# Editing an antibody Fv against a HigA antidote protein

An aspartate on a helix near the target's C-terminus marked this site, hydrogen-bonding to the backbone of the antibody's CDR-H3 loop. The target was a HigA-family addiction module antidote protein from Pseudomonadota. Nothing was measured: all structures and outcomes came from a structure prediction model.

Target sequence: MIMHKPPHPGSILREDILPELNLSVTEAAKQLGVSRVALSRLINEKSAISPEMALKIENWLGVENGGRAELWAGMQLDYDMWNARLAA

Starting Fv: VH: QVQLQQSGPRLVRPSQTLSLTCAISGDSVSSSSSAWSWIRQSPSRGLEWLGRTYYRGSWRDDYAVSVKSRITVNPDTSRNQFTLQLNSVTPEDTALYYCARSPGLLYSLLNVLDYWGQGTLVTVSS VL: QSALTQPASVSGSPGQSITISCTGTSSARFWSRFVSWYQQHPDKAPKVLLYEASKRPSGVSSRFSGSKSGNTASLTISGLQAEDQADYHCSSYKEGEYVVFGGGTKLTVL

The predicted pose of the binder on its target:
């Protein structure tokens, strides 16, 4: 089987988005319109992407650049469902 | 093991409907963690994803823009299979057709086709 | 016309390493994380080699590795063997298109 744990969406921000944009957590939080602490928790996978956060990411990146809110919320759902199925 | 077995006619006349069937073993077509795609391959266009069907509380489908007006992908839960119907075919639809599975948990990120059918060469000509 | 660009062909000798690139448009830059790679021998269905840029399904040799940088993903085959001669395809997600494939790369082992 090739079933592997789906990525937490915070890891995509940490490993892919911030490096490609050459942004610090502080700079990204400012652009995103959230506190640095909120963004830090997300990229360290200590908090989930809410629908509100997903909309902020959409406004920040634009849908053509991978910011579609449903994509980010969907990644969070896949991660949560994997963990829920593992606990069962 | 998941296995996909294709069947259907290999010759279709222009303007007719191309119909192919993909039978599934080792998984369910109604699995909420899988999605079921059709892909075709030709020398001039390479691999080309056509569309998919999947179950997430209700049946859903997505179709490539290039064929959206002509394509239908239907699940058949009683036979554990899914079908491709492509209407109004022309010789440009001549290709090797594949069915394939995606492990659906990444449905918004679906770009893994982990099991493929054996392929069916369909020729569209008079 | 493909959203993902691959070289048409590459070649190498047994024992060498080769790299095949897959480059998206600038709007798809970070989608290189979601690149999958498929190997296709003549008259066979494609077989998944890598997904999520660098993850290997069980049963795939560690000679196949993947990486990404910006808008480019790369497949590296080390210790090249005659049976590696095949077509190699990349694929990824693209907004509005769902799944797109590169044009494919023919690998010749000399």
């Amino acid at each position: 089987m090739i079933m592997h744990k789906p990525p937490h969406p915070g890891s995509i921000l940490r490993e892919d988005i911030l490096p490609e944009l050459n942004l610090s957590v502080t700079e990204a939080a400012k652009q995103l319109g959230v506190s640095r602490v909120a963004l830090s928790r997300l990229i360290n996978e200590k908090s989930a992407i809410s629908p509100e956060m997903a909309l902020k990411i959409e406004n920040w990146l634009g849908v053509e650049n991978g910011g579609r809110a449903e994509l980010w919320a969907g990644m969070q759902l896949d991660y949560d469902m994997w963990n829920a199925r593992l606990a069962a | 093991q998941v296995q996909l077995q294709q069947s259907g006619p290999r010759l279709v006349r222009p303007s007719q409907t191309l119909s192919l069937t993909c039978a599934i073993s080792g998984d369910s077509v109604s699995s909420s963690s899988s999605a079921w795609s059709w892909i075709r391959q030709s020398p001039s266009r390479g691999l080309e994803w056509l569309g998919r069907t999947y179950y997430r509380g209700s049946w859903r489908d997505d179709y490539a823009v290039s064929v959206k007006s002509r394509i239908t992908v239907n699940p058949d839960t009683s036979r554990n299979q899914f079908t491709l119907q492509l209407n109004s075919v022309t010789p440009e639809d001549t290709a090797l057709y594949y069915c394939a599975r995606s492990p659906g948990l990444l449905y918004s990120l679906l770009n893994v086709l982990d099991y493929w059918g054996q392929g069916t060469l369909v020729t569209v000509s008079s | 016309q493909s959203a993902l660009t691959q070289p048409a062909s590459v070649s190498g000798s047994p024992g060498q390493s080769i790299t095949i690139s897959c480059t998206g448009t600038s709007s798809a830059r970070f989608w290189s994380r979601f690149v999958s790679w498929y190997q296709q021998h003549p008259d066979k269905a494609p077989k998944v080699l890598l997904y999520e840029a660098s993850k290997r399904p069980s049963g795939v040799s560690s000679r196949f590795s993947g990486s990404k940088s910006g808008n480019t993903a790369s497949l590296t085959i080390s210790g090249l063997q005659a049976e590696d001669q095949a077509d190699y395809h990349c694929s990824s997600y693209k907004e509005g298109e769902y799944v797109v494939f590169g044009g494919g790369t023919k690998l010749t082992v000399l």

That aspartate, Asp78, met heavy-chain Leu106, while light-chain Arg33 formed salt bridges with target Glu15 and Asp16. Numbering is sequential along each chain. Each variant was compared with the parent sequence, meaning the best design up to that point.

## Light-chain F30H and R33H

With F30H and R33H, the variant ranked far lower. Phe30 had rested on target Gly66, and Arg33 had touched Ile12 besides making its salt bridges. No reliable complex emerged, perhaps because histidine, being mostly neutral, could not replace arginine's charge.

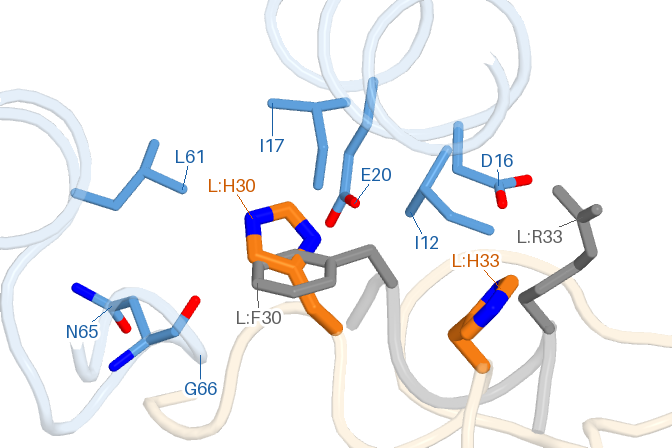
Light-chain F30H and R33H near target Ile12, Asp16 and Gly66, with old side chains gray, new ones orange and target residues blue. The close-ups each come from a single predicted structure, whose polar contacts are dashed; the text follows the consensus of the predictions, so the two can differ.

## Heavy-chain L105V and light-chain E95V

The L105V and E95V variant was predicted to bind worse. In a shifted pose, Val105 met target Gly74 and hydrogen-bonded through its backbone to Asp78, which leucine had only grazed. Val95 exchanged a salt bridge to target Arg68 for contact with Val63 and Glu64, possibly a poor trade.

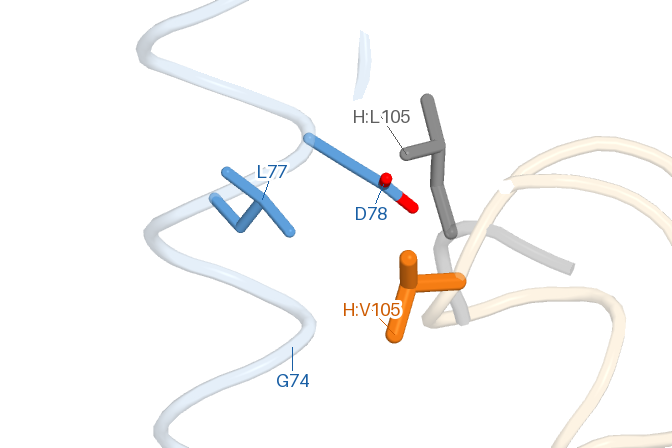
Heavy-chain L105V beside target Gly74 and Asp78, with the old binder overlaid on the new pose.

## Heavy-chain L109K and light-chain R33S

Combining L109K with R33S made binding much less likely, by the model, which could not place the Fv confidently. Lysine put a charge where leucine had touched the nonpolar target Leu71, and serine removed the charge facing Glu15 and Asp16. Either could have been responsible.

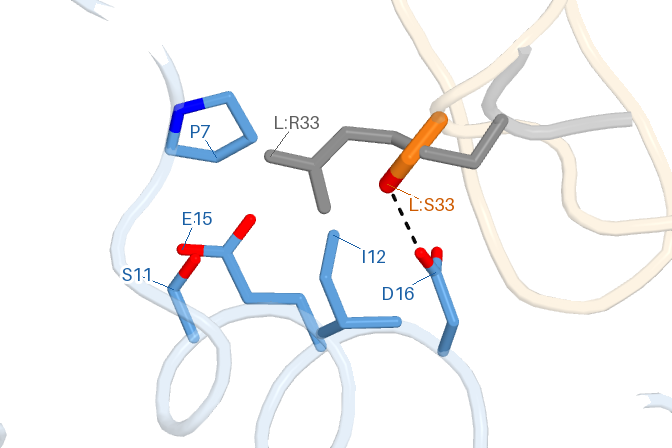
Light-chain R33S near target Ile12, Glu15 and Asp16.

## Heavy-chain L105I and light-chain Y93E

L105I with Y93E ranked far worse and gave no dependable pose. Leu105 had only brushed target Asp78, and Tyr93 had done the same at Leu71. A carboxylate beside that leucine may have been costly, but such faint contacts explained little.

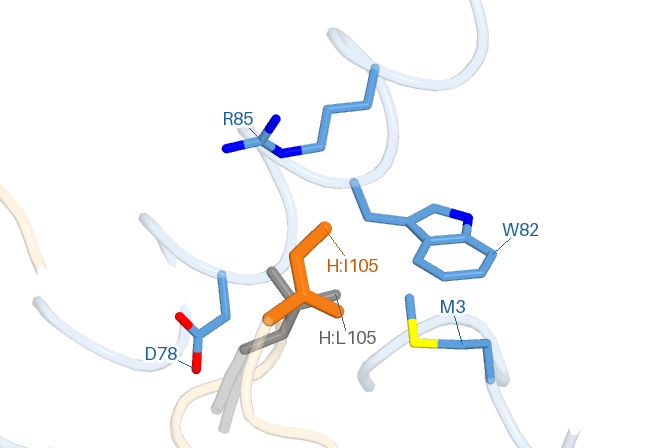
Heavy-chain L105I near target Asp78 and Trp82, with the variant overlaid on the earlier pose.

## Heavy-chain L105V and Y107K

After L105V and Y107K, the ranking was about the same. Both original residues had skimmed target Asp78. In a shifted pose, Val105 packed against it and Lys107 reached target Gly74. A backbone hydrogen bond to Asp78 passed from heavy-chain Leu106 to Ser108, suggesting that the loop could hold the aspartate in several ways.

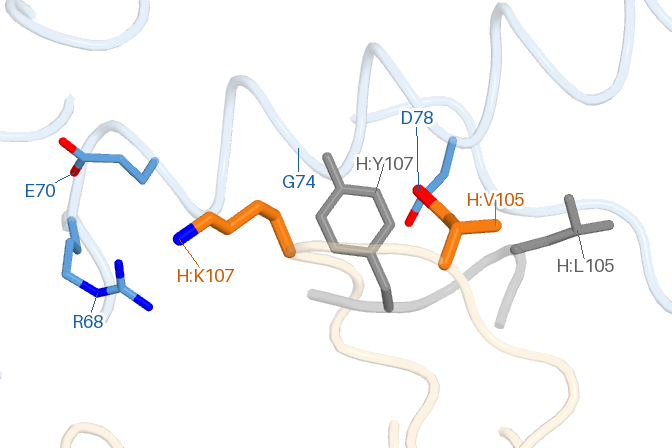
Heavy-chain L105V and Y107K near target Gly74 and Asp78, with the old binder overlaid on the new pose.

## Heavy-chain L105K and light-chain E95Y

Predicted binding was far worse with L105K and E95Y. Tyrosine could not reproduce Glu95's salt bridge to target Arg68, and a lysine near Asp78 evidently did not rescue the variant. The pose was too uncertain to show new contacts.

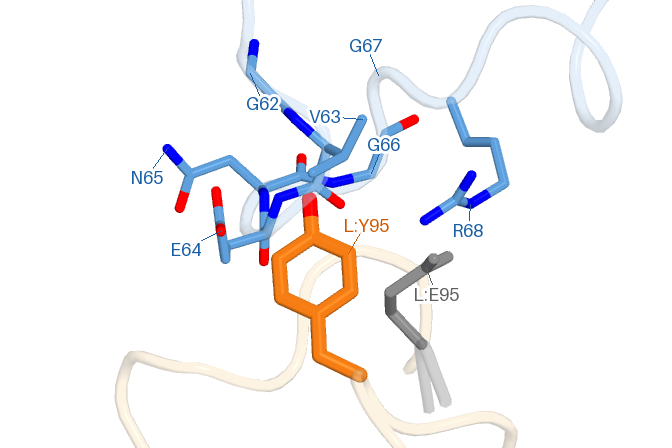
Light-chain E95Y near target Glu64 and Arg68, with the variant overlaid on the earlier pose.

## Heavy-chain L113F and light-chain W31F

The variant carrying L113F and W31F ranked roughly level with the parent sequence. Neither position had touched the target steadily, and Phe113 still did not. Phe31 reached target Ile17, Gly66 and Leu71, but light-chain Phe30 lost Gly66 and heavy-chain Leu109 lost Leu71, so packing seemed mostly redistributed.

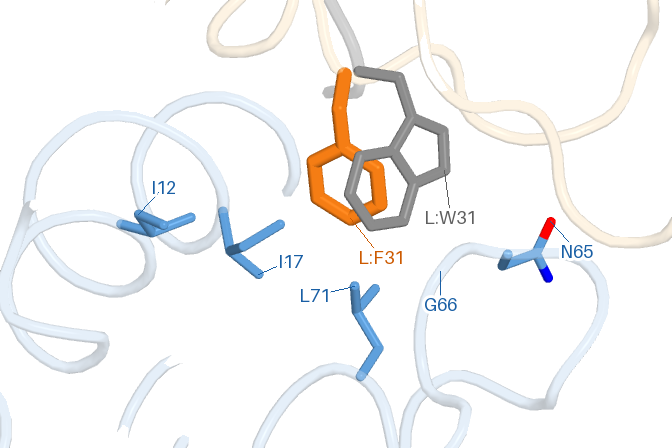
Light-chain W31F beside target Ile17, Gly66 and Leu71.

## Light-chain Y93K and E95D

Y93K plus E95D ranked much lower, with no trustworthy complex. Aspartate kept the negative charge but may have been too short to reach target Arg68. Lysine, like glutamate earlier, put a charge where Tyr93 had bordered target Leu71.

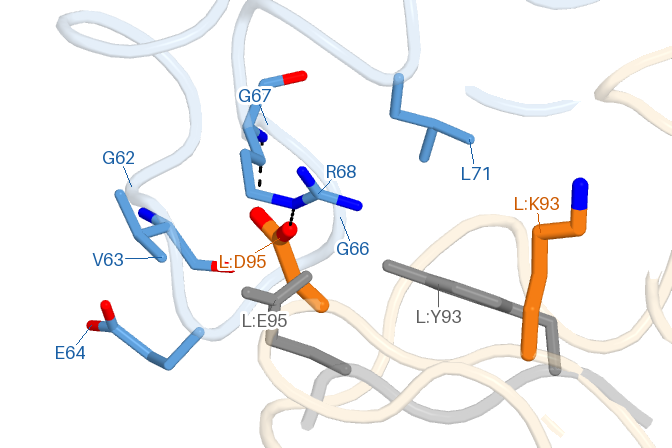
Light-chain Y93K and E95D near target Arg68 and Leu71.

## Heavy-chain Y107N and light-chain Y93M

By the model, Y107N with Y93M was less likely to bind. Both positions had made only glancing contact. Now Asn107 touched target Gly74 and hydrogen-bonded to Asp78, while Met93 packed against Leu71. Losses elsewhere may have outweighed this: heavy-chain Leu106 lost its bond to Asp78, heavy-chain Leu109 left Leu71, and light-chain Arg33 left Ile12.

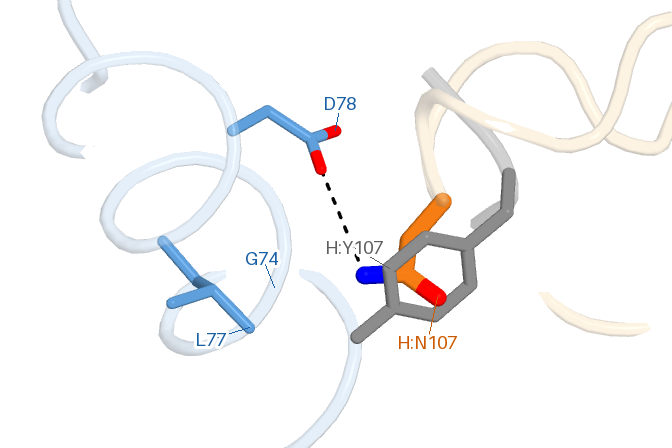
Heavy-chain Y107N beside target Gly74, Leu77 and Asp78.

## Heavy-chain L106H and light-chain R29K

L106H and R29K left predicted binding essentially unchanged. His106 stayed against target Asp78 and touched Pro6 instead of Pro7, while Lys29 kept arginine's contact with Glu20. Heavy-chain Arg56 gained a salt bridge to Asp78, perhaps offset by heavy-chain Leu109 leaving Leu71. The starting Fv remained the parent sequence.

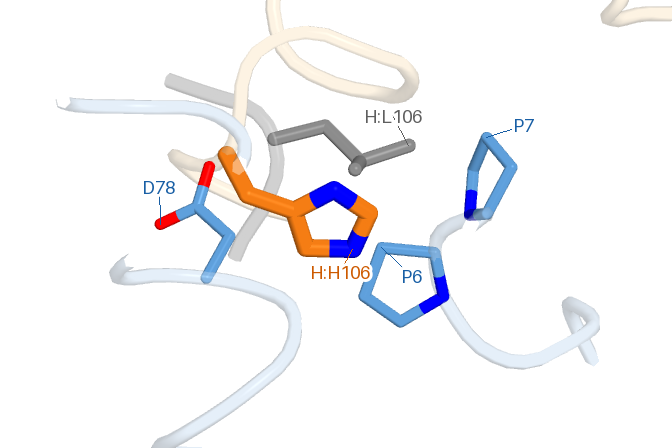
Heavy-chain L106H beside target Pro6, Pro7 and Asp78.

## Light-chain R29P and G96S

The R29P and G96S variant ranked higher, and both edits were carried forward. Pro29 kept the contact with target Glu20 and added Ile17, while Ser96 grazed Glu64, where glycine had made no steady contact. Proline's nonpolar ring may have suited Ile17 or stiffened CDR-L1, though neither edit was tested alone.

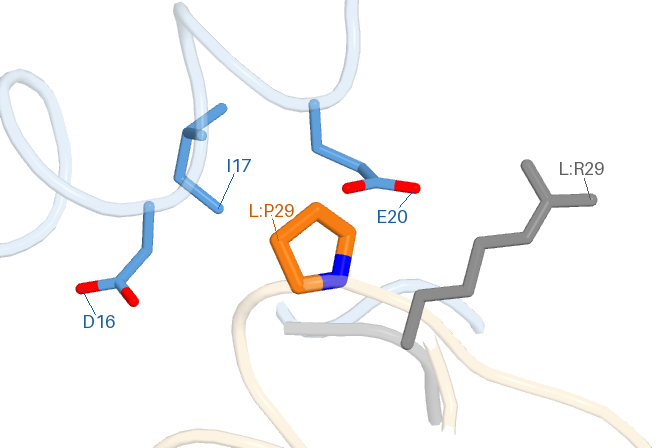
Light-chain R29P beside target Asp16, Ile17 and Glu20.

## Heavy-chain L105E and light-chain P29N

Against the new parent sequence, L105E with P29N ranked worse. Leu105 had by then settled against target Gly74, Leu77 and Asp78, bonding to the aspartate through its backbone. Glu105 instead formed a salt bridge with target Arg85, and Asn29 hydrogen-bonded to Glu20 but lost Ile17. The polar gains apparently did not repay the lost packing.

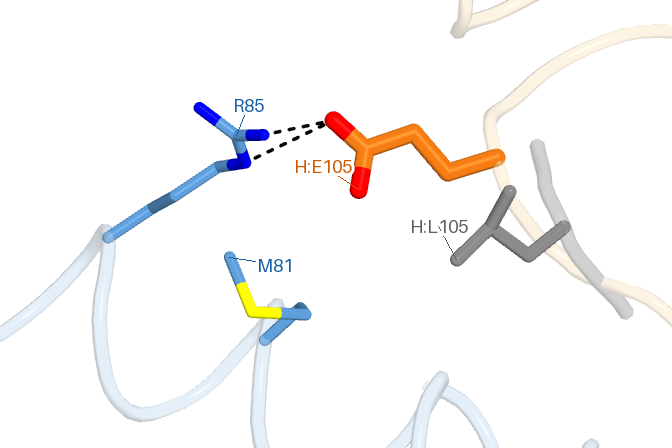
Heavy-chain L105E near target Met81 and Arg85, with the old binder overlaid on the new pose.

## Light-chain R33E and E52I

R33E together with E52I was predicted to bind far worse, and no credible pose remained. The charge reversal probably turned attraction to target Glu15 and Asp16 into repulsion. The effect of replacing Glu52, which had touched target Pro7, could not be separated.

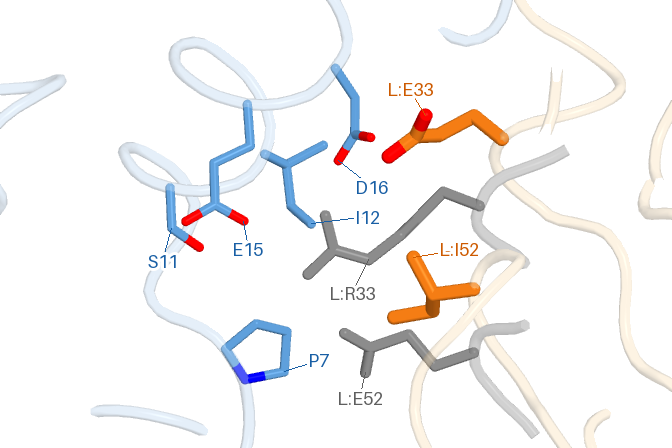
Light-chain R33E and E52I near target Pro7, Glu15 and Asp16.

## Heavy-chain S102G and L105I

With S102G and L105I, the variant ranked far higher and became the parent sequence. The pose shifted: Ile105 lay against target Pro6 and Asp78, leaving Gly74 and Leu77, and Gly102 brushed His4, where serine had had no steady contact. Heavy-chain Ser32 gained target Arg85, and heavy-chain Ser33 gained Met1 and a backbone hydrogen bond to His4, although light-chain Tyr51 lost its bond to that residue.

Glycine's flexibility may have let CDR-H3 reseat. L105I had fared badly alongside Y93E, so its value probably depended on the accompanying edits.

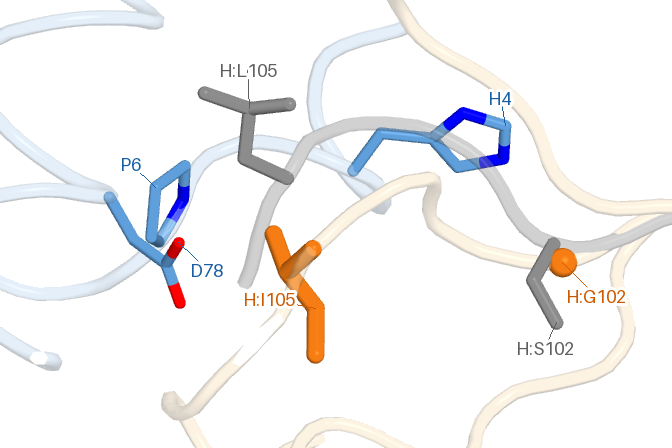
Heavy-chain S102G and L105I near target His4, Pro6 and Asp78, with the old binder overlaid on the new pose.

## Heavy-chain I105G and Y107F

The model judged I105G with Y107F much less likely to bind. Gly105 lost target Pro6 and scarcely reached Asp78. Tyr107 had covered target Gly74, Leu77 and Asp78, with a backbone bond to the aspartate, whereas Phe107 lay on Glu70, Leu71 and Gly74. Heavy-chain Ser32 and Ser33 also lost their contacts, suggesting that the disturbance spread beyond CDR-H3.

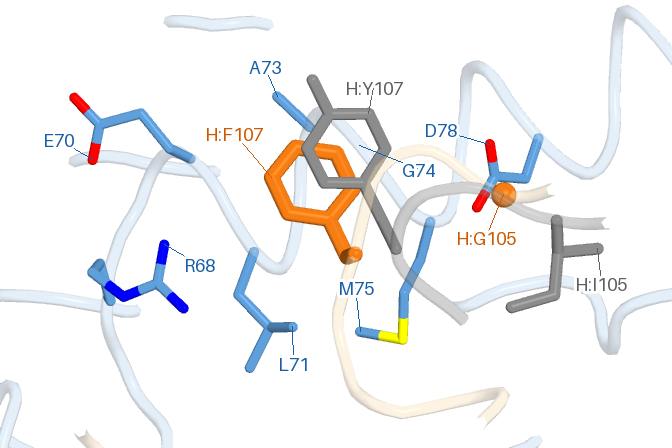
Heavy-chain I105G and Y107F near target Leu71, Gly74 and Asp78.

## Heavy-chain Y107F and V112L

Pairing Y107F with V112L gave a far lower rank. Phe107 kept the backbone bond to target Asp78 but moved from Leu77 toward Leu71, and Leu112 touched His4 where valine had touched Met3. Heavy-chain Ser33 and Arg101 both lost His4. Tyrosine's hydroxyl may have mattered in this pose, but Y107F was never isolated.

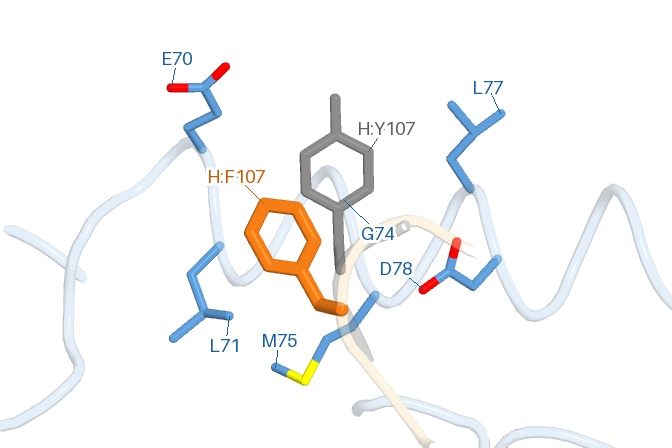
Heavy-chain Y107F near target Leu71, Gly74, Leu77 and Asp78.

## Heavy-chain R101T and L110H

R101T and L110H made predicted binding much worse. Arg101 and Leu110 had both flanked target His4, with the leucine also on Pro7. Thr101 touched target Met1 instead, His110 touched Pro6, and heavy-chain Ser33 lost its bond to His4. Loosening the enclosure around His4 was a plausible cause.

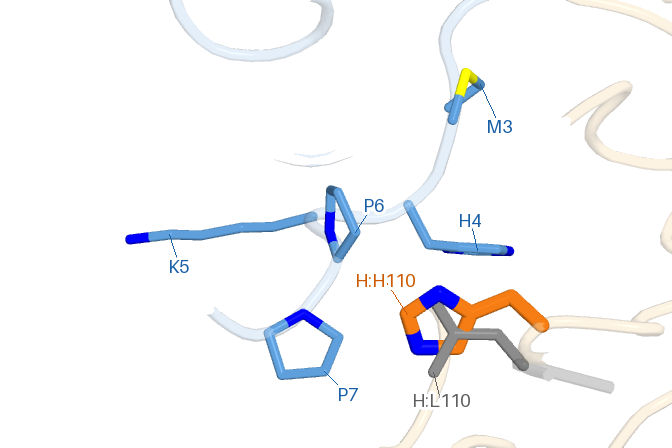
Heavy-chain L110H beside target His4, Pro6 and Pro7.

## The resulting design and what the target favored

The best design carried light-chain R29P and G96S with heavy-chain S102G and L105I. It ranked far above the start, with a confidently predicted interface.

Final Fv: VH: QVQLQQSGPRLVRPSQTLSLTCAISGDSVSSSSSAWSWIRQSPSRGLEWLGRTYYRGSWRDDYAVSVKSRITVNPDTSRNQFTLQLNSVTPEDTALYYCARGPGILYSLLNVLDYWGQGTLVTVSS VL: QSALTQPASVSGSPGQSITISCTGTSSAPFWSRFVSWYQQHPDKAPKVLLYEASKRPSGVSSRFSGSKSGNTASLTISGLQAEDQADYHCSSYKESEYVVFGGGTKLTVL

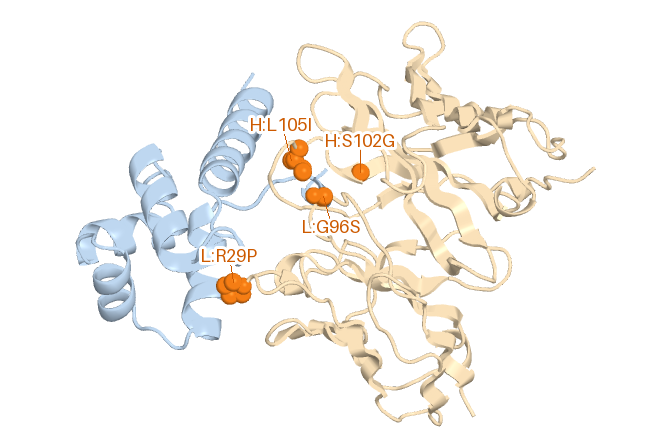
The whole final complex, with the target pale blue, the binder pale orange and side chains that differ from the start as orange spheres.

The predictions favored positive charge opposite target Glu15 and Asp16, supplied by light-chain Arg33 and Lys68. Beside them, the nonpolar rings of light-chain Pro29, Phe30 and Phe34 covered the patch around target Ile12 and Ile17.

Target Asp78 was best served by backbone hydrogen bonds from heavy-chain Leu106, Tyr107 and Ser108, plus the serine's hydroxyl, with the branched Ile105 and aromatic Tyr107 packed alongside. In the favored pose, which had glycine at heavy-chain position 102, heavy-chain Ser33, Ser34 and Asp114 hydrogen-bonded to target His4. Heavy-chain Arg101 and Leu110 pressed against it, and the compact Val112 met target Met3.

The predictions disfavored removing the positive charge of light-chain Arg33, charging light-chain position 93, or replacing light-chain Glu95 in the starting pose. They also disfavored charge or glycine at heavy-chain position 105, and even conservative edits that disturbed the contacts around His4. Because every variant carried paired edits, each single-position preference remained an inference.